# Reading a minibinder interface on a Symploca peptidase C39 domain

The surface covered here is a patch of strands with a helix alongside, on a peptidase C39 domain-containing protein from an unclassified Symploca. A 71-residue minibinder lies across it, pairing one of its strands with one of the target's.

Target sequence: MSQDFHDGRQGVRLPYRNQIPSRRIVCQELQMSCGAACVRQLLSDEGIEVAESVIRAEAEFSSEWGTEVGNLAKALTQLHPNTLYRGGGVVPGAFESLNRTGSWIARVKPITGPHFIIVDGVKDELVQIRDPWGPLAPGIGQGWVAKLALSDFFDYWRLGINQAVFRTK

Starting binder: MAKVEEISKEELLEIVKAQGDELPDFSDPDYEAEADDENTIIYPIHSGDNEFLAMVDEDGEILEVFYILDQ

Co-folded model of the target and the binder:
Amino acid sequence: MSQDFHDGRQGVRLPYRNQIPSRRIVCQELQMSCGAACVRQLLSDEGIEVAESVIRAEAEFSSEWGTEVGNLAKALTQLHPNTLYRGGGVVPGAFESLNRTGSWIARVKPITGPHFIIVDGVKDELVQIRDPWGPLAPGIGQGWVAKLALSDFFDYWRLGINQAVFRTK
Amino acid sequence: MAKVEEISKEELLEIVKAQGDELPDFSDPDYEAEADDENTIIYPIHSGDNEFLAMVDEDGEILEVFYILDQ
């Protein structure tokens, strides 16, 4: 189980609001597989069910460092027919444009280290999040539906060097 | 969700010019001050009602352009 933030939110690395575990949210299987789990979730949103191990292979997963955004985009592009995804660093001003492309993967960096989460847009000035780091442990249980204040999201996204994986076709 | 379509740099220039605008100079130091530490950075471009995302290399050259279209 990952260490909590000082804000007192249960079992999370980020200052989430309205954090709710959900059986429909993909839970990462391994300590470092949050990126692959986000890919799995985006594919599942499209009705494409792929094992995390297949996604890890496509994304060149390392048990030491996890995955890189370019490789996550490559995996999505290969596993999601007739699509194109791109991954890279994004200027923060592109946030609204990214939200318009659909759900996207953000690299954030809480105090416990780099992490990948899904951004589903903004509602009532709160960033809508799906997080594959479940309330128990990797490989056990389910992920979270949660929200972040805009300022908190931008702070942790900047610490994660503003990296994103998003759909371009 | 918007429709996203890849276009060429030439097509981007045509659309931006039709709006009476110019492409940003991504090599301008003031413009680059907003970019994070990356070899390739993704920038928003707005021209009139048109919205794009551009992938730009470290020399300020546009590599790919994605036109974000309302549906």

Every structure and every effect on binding below comes from computer modelling, not from measurement. Each variant is built on and compared with the template, the best design so far. Mutations are always in the binder.

## 1. Positions 64 and 68

Problem: Is a variant with valine in place of Glu64 and proline in place of Ile68 predicted to gain or lose affinity?

Solution: It is predicted to lose affinity. Val64 still touches the target's Arg86 but cannot form a salt bridge, and the binder's Glu6 takes over that role. Pro68 contacts the target's Arg100 and Thr101 but loses Ser97. Proline also lacks a backbone NH and tends to disturb strands, though either mutation could be responsible.

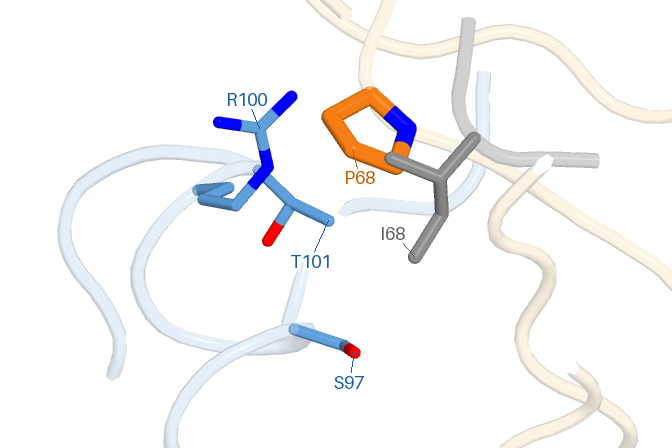
Proline in place of Ile68 near Ser97, Arg100 and Thr101, with the old side chain gray, the new one orange and target residues blue. These views use one predicted model apiece and draw its polar contacts as dashes; some don't hold up in repeat predictions, and the text doesn't count them.

## 2. Position 34

Problem: Suppose we put histidine in place of Glu34. Is binding predicted to drop?

Solution: No, it is predicted to stay about level. Glutamate only grazes the target's Val91 and Pro92, whereas the histidine ring rests against both. That extra contact apparently adds little, and the template is unchanged.

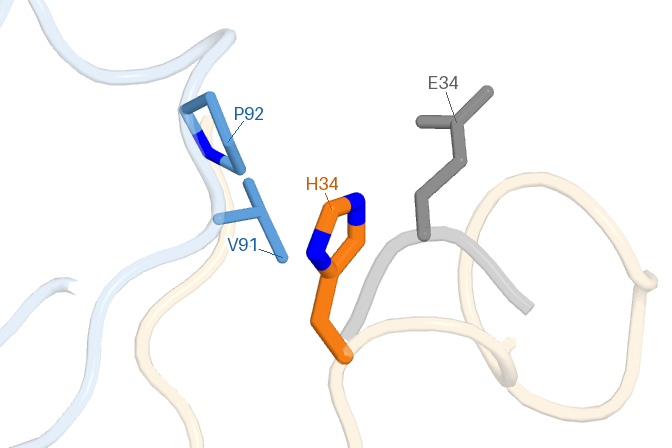
Histidine in place of Glu34 near the target's Val91 and Pro92, with the old binder laid onto the new pose.

## 3. Positions 42 and 55

Problem: With aspartate in place of Ile42 and glutamate in place of Met55, does predicted binding go down?

Solution: Yes, it goes down. Both new acids form salt bridges with the target's Arg86, while the binder's Glu64 loses its own. Asp42 keeps the backbone hydrogen bonds to the target's Gly89 and Val91 but gives up isoleucine's packing against Gly88 and Phe166. The added charge pairs probably do not repay the lost nonpolar contact.

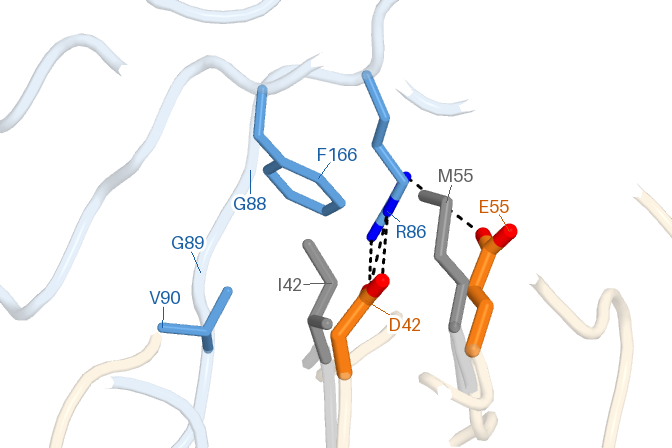
Aspartate in place of Ile42 and glutamate in place of Met55, with the target's Arg86, Gly88, Gly89, Val90 and Phe166.

## 4. Position 53

Problem: With valine in place of Leu53, is the binder predicted to gain or lose affinity?

Solution: A sharp loss is predicted. Leucine touches both Ser97 on the target's helix and Phe166 on a target strand. Valine, one carbon shorter, reaches only Phe166, and the binder's Ile68 also loses Ser97. Leucine's length and shape seem to be what fits this space.

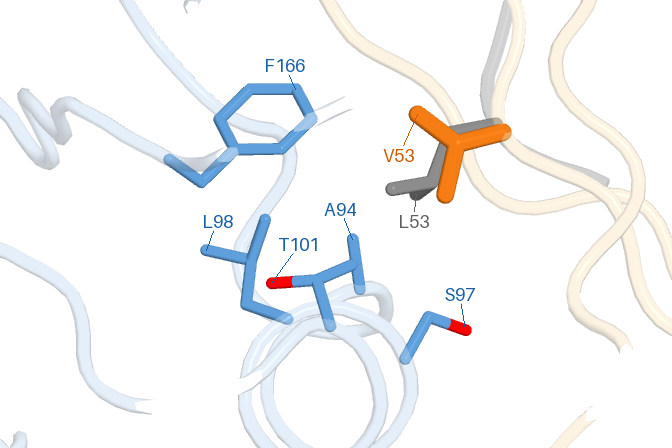
Valine in place of Leu53, with the target's Ala94, Ser97, Leu98, Thr101 and Phe166.

## 5. Positions 44 and 51

Problem: Assume leucine in place of both Pro44 and Glu51. Is binding predicted to drop?

Solution: Yes, a steep drop is predicted, and the variant cannot be placed reliably on the target. In the template, Pro44 nestles against the target's Val91, Gly93 and Ala94, while Glu51 hydrogen-bonds to Ser97 and forms a salt bridge with Arg100. Leucine cannot make those polar interactions and may crowd the proline's site.

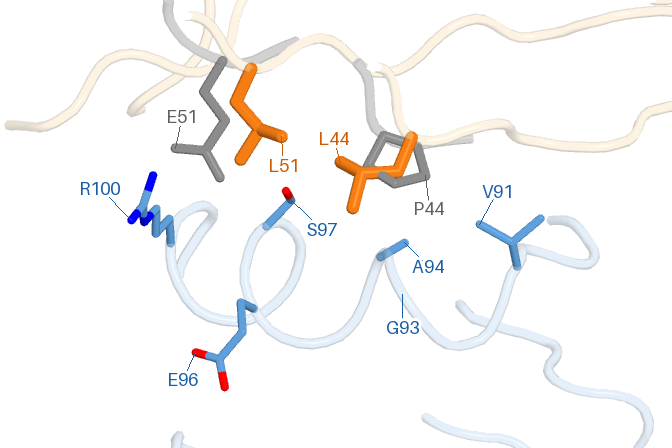
Leucine in place of Pro44 and Glu51, with the target's Val91, Gly93, Ala94, Glu96, Ser97 and Arg100.

## 6. Position 6

Problem: With tyrosine in place of Glu6, does modelled binding weaken?

Solution: No, it stays roughly level. Glutamate hardly reaches the target's Leu84 and Thr168; tyrosine lies against both and hydrogen-bonds to Arg86 and Thr168. These additions at the rim bring no clear benefit, so the mutation is not kept.

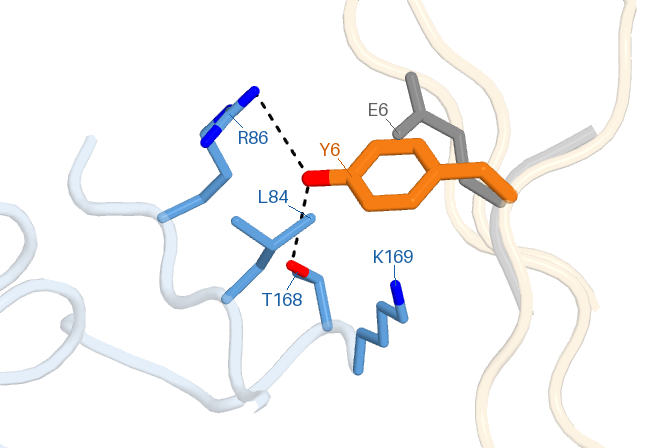
Tyrosine in place of Glu6, with the target's Leu84, Arg86, Thr168 and Lys169.

## 7. Positions 42 and 44

Problem: Is a variant with histidine in place of Ile42 and lysine in place of Pro44 expected to gain or lose affinity?

Solution: It is expected to lose a great deal, and no trustworthy binding pose emerges. The original residues cover largely nonpolar target surface: Val90 and Phe166 for Ile42, Val91 and Ala94 for Pro44. A polar ring and a long charged chain are plausibly poor matches, though their effects cannot be separated.

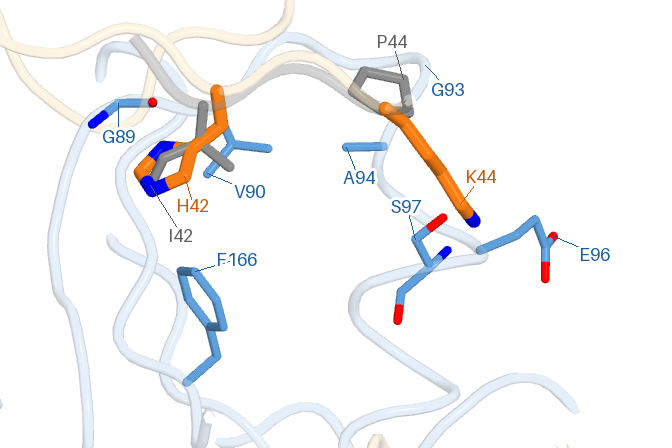
Histidine in place of Ile42 and lysine in place of Pro44, laid onto the earlier pose near the target's Gly89, Val90, Ala94 and Phe166.

## 8. Positions 51 and 68

Problem: Suppose we introduce asparagine in place of Glu51 and serine in place of Ile68. Is binding predicted to drop?

Solution: Yes, it is predicted to fall a long way. Asn51 still touches the target's Arg100 but loses the salt bridge and the hydrogen bond to Ser97. Little Ser68 leaves Ser97 and only brushes Arg100, so the hold on the target's helix probably loosens at both positions. Elsewhere, the binder's Glu32 pairs with the target's Arg158, but binder Asp36 comes near the like-charged target Glu68.

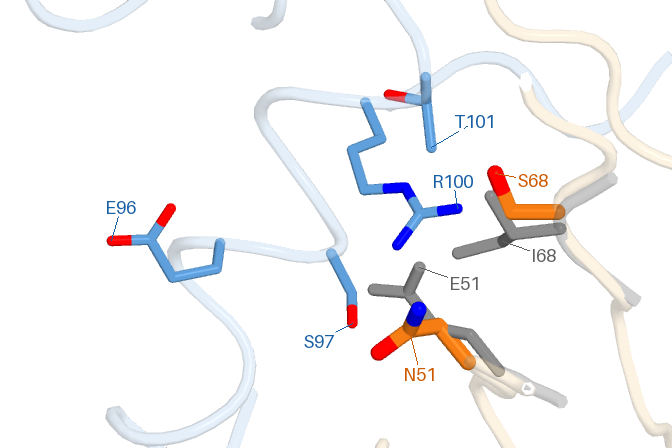
Asparagine in place of Glu51 and serine in place of Ile68, with the target's Glu96, Ser97, Arg100 and Thr101.

## 9. Positions 34 and 41

Problem: With histidine in place of Glu34 and alanine in place of Ile41, does predicted binding go down?

Solution: No, it goes up, and this variant becomes the template. His34 now rests on the target's Asn162, while Ala41, like isoleucine, only skims Gly89 and Val91. The binder's Phe66 gains contact with the target's Phe166, and Ile68 with Thr101. Histidine alone was neutral, so the alanine or the combination may let the binder settle better.

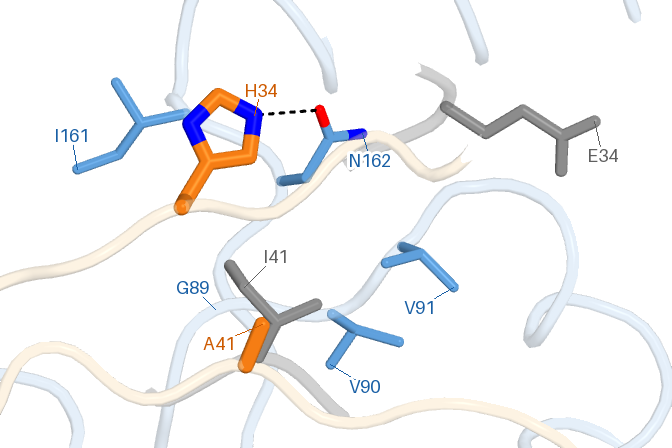
Histidine in place of Glu34 and alanine in place of Ile41 near the target's Gly89, Val91 and Asn162, with the old binder laid onto the new pose.

## 10. Position 69

Problem: With glutamine in place of Leu69, is the binder predicted to gain or lose affinity?

Solution: Neither; predicted affinity holds about steady. This loop leucine has no consistent contact with the target, and glutamine only just reaches Arg100. The position seems peripheral, and the template keeps leucine.

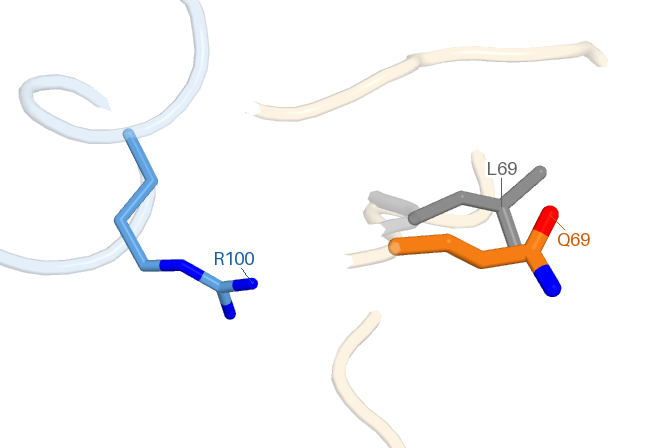
Glutamine in place of Leu69, with the target's Arg100.

## 11. Position 55

Problem: Assume alanine in place of Met55. Is binding predicted to drop?

Solution: No, it is predicted to rise, and the mutation joins the template. By now Met55 makes only glancing contact with the target's Arg86, as does alanine, so the contacts do not explain the gain. One possibility is that a long, flexible side chain costs more here than it contributes.

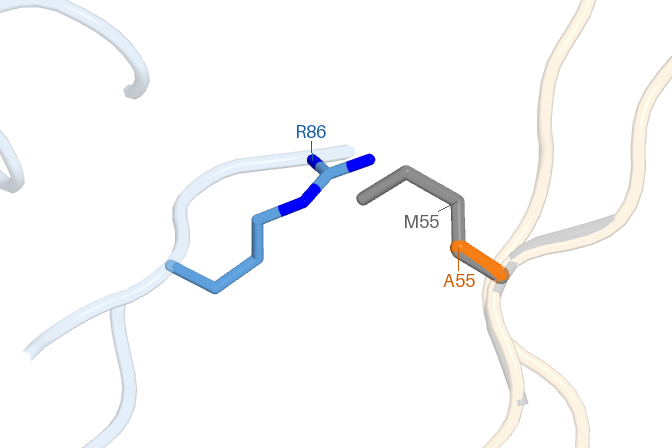
Alanine in place of Met55, with the target's Arg86.

## 12. Position 4

Problem: With histidine in place of Val4, does modelled binding weaken?

Solution: Yes, greatly. Histidine touches the same target residues as valine, Thr101 and Thr168, but the binder shifts position. The larger, more polar ring probably cannot fit by the two threonines without displacing the rest of the interface.

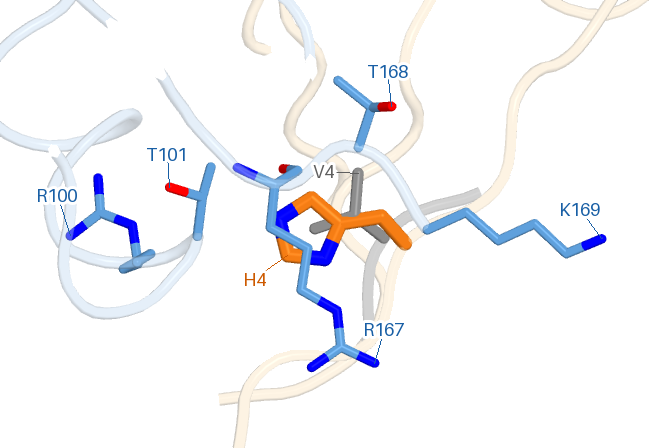
Histidine in place of Val4, with the target's Arg100, Thr101, Arg167, Thr168 and Lys169.

## 13. Position 68

Problem: With tyrosine in place of Ile68, is the binder expected to gain or lose affinity?

Solution: A substantial loss is expected. Isoleucine lies against the target's Ser97, Arg100 and Thr101. Tyrosine keeps only Thr101 and adds a hydrogen bond to the backbone of Arg167, while the binder's Val4 loses Thr101 and Phe66 loses Phe166. Proline and serine here also lost Ser97, suggesting that isoleucine's fit against the helix matters.

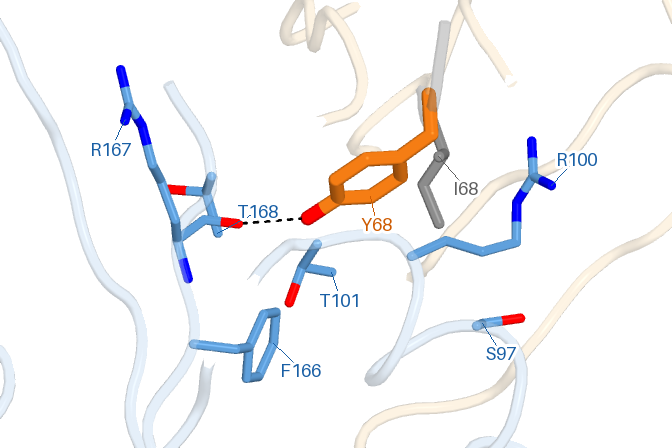
Tyrosine in place of Ile68, with the target's Ser97, Arg100, Thr101, Phe166, Arg167 and Thr168.

## 14. Positions 43 and 53

Problem: Suppose we put leucine in place of Tyr43 and isoleucine in place of Leu53. Is binding predicted to drop?

Solution: Yes, a large drop is predicted. Both positions keep their target partners, Val91 for Leu43 and Ser97 and Phe166 for Ile53. However, the binder's Phe66 loses Arg86 and Phe166, and Ile68 loses Thr101. Like valine, isoleucine branches close to the backbone and may fit poorly, but losing the tyrosine could matter too.

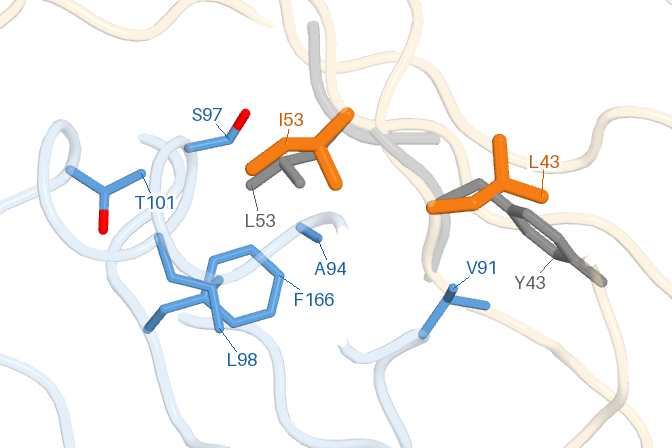
Isoleucine in place of Leu53 and leucine in place of Tyr43, with the target's Val91, Ala94, Ser97 and Phe166.

## 15. Positions 30 and 39

Problem: With glutamate in place of Asp30 and glycine in place of Asn39, does predicted binding go down?

Solution: No, it stays about the same. Neither position makes lasting contact with the target before or after, which probably explains the indifference. The template stands.

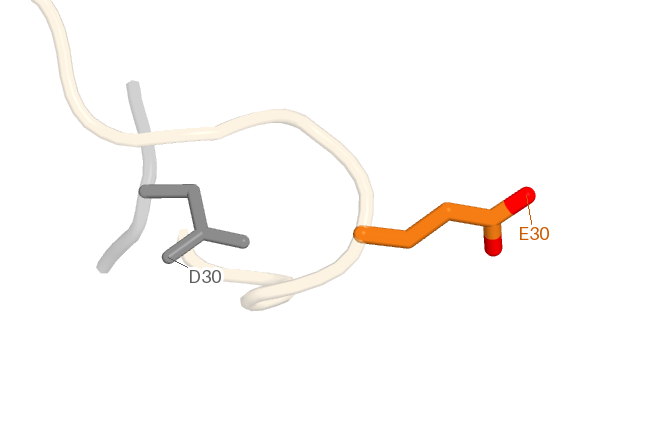
Glutamate in place of Asp30, with the old binder laid onto the new pose and no target residue near enough to draw.

## 16. Positions 3 and 53

Problem: Is a variant with tyrosine in place of Lys3 and phenylalanine in place of Leu53 predicted to gain or lose affinity?

Solution: It is predicted to lose heavily, with no dependable pose on the target. In the template, Lys3 hydrogen-bonds to the backbone of the target's Arg100 and lies along Arg100 and Thr101. Phenylalanine may be too bulky for leucine's space between Ser97 and Phe166, though either mutation could be at fault.

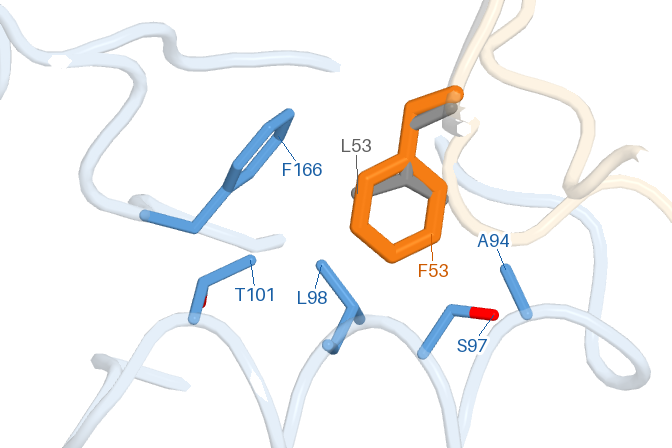
Phenylalanine in place of Leu53, laid onto the earlier pose near the target's Ala94, Ser97, Leu98, Thr101 and Phe166.

## The resulting design

The best design is variant 11, with histidine in place of Glu34 and alanine in place of both Ile41 and Met55. Its interface is modelled with confidence, and it is predicted to bind better than the starting design.

Final binder: MAKVEEISKEELLEIVKAQGDELPDFSDPDYEAHADDENTAIYPIHSGDNEFLAAVDEDGEILEVFYILDQ

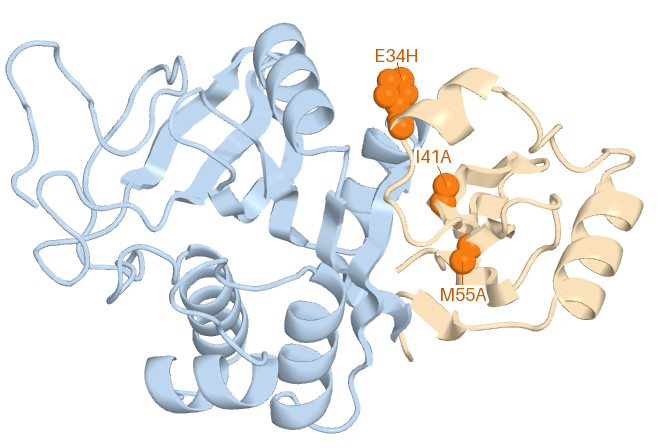
The whole final complex, with the target pale blue, the binder pale orange and the side chains that differ from the start as orange spheres.

## What this target wants

The predictions favor a closely fitted, nonpolar center. The binder's Ile42 pairs its backbone with the target's Gly89 and Val91 and covers Val90 and Phe166, while Tyr43 and the compact Pro44 continue along Val91. Leu53 spans the target's Ser97 and Phe166, with the aromatic Phe66 nearby. Medium-sized Ile68 lies against the target's helix, and small Val4 sits by Thr101 and Thr168.

Around this center, the favored designs keep two acids, Glu51 facing the target's Arg100 and Ser97, and Glu64 facing Arg86. They carry alanine at 41 and 55, where the larger side chains hardly engage the target, together with histidine at 34. Binder positions 6, 30, 39 and 69 tolerate the changes tried.

The predictions argue against reshaping Leu53 or putting a bulky ring at binder position 4 or 68. Polar residues at 42 and replacements for Pro44 or Glu51 also fare poorly, although these were tested only in pairs. Above all, the predictions favor keeping snug central packing over trading it for an extra hydrogen bond or salt bridge.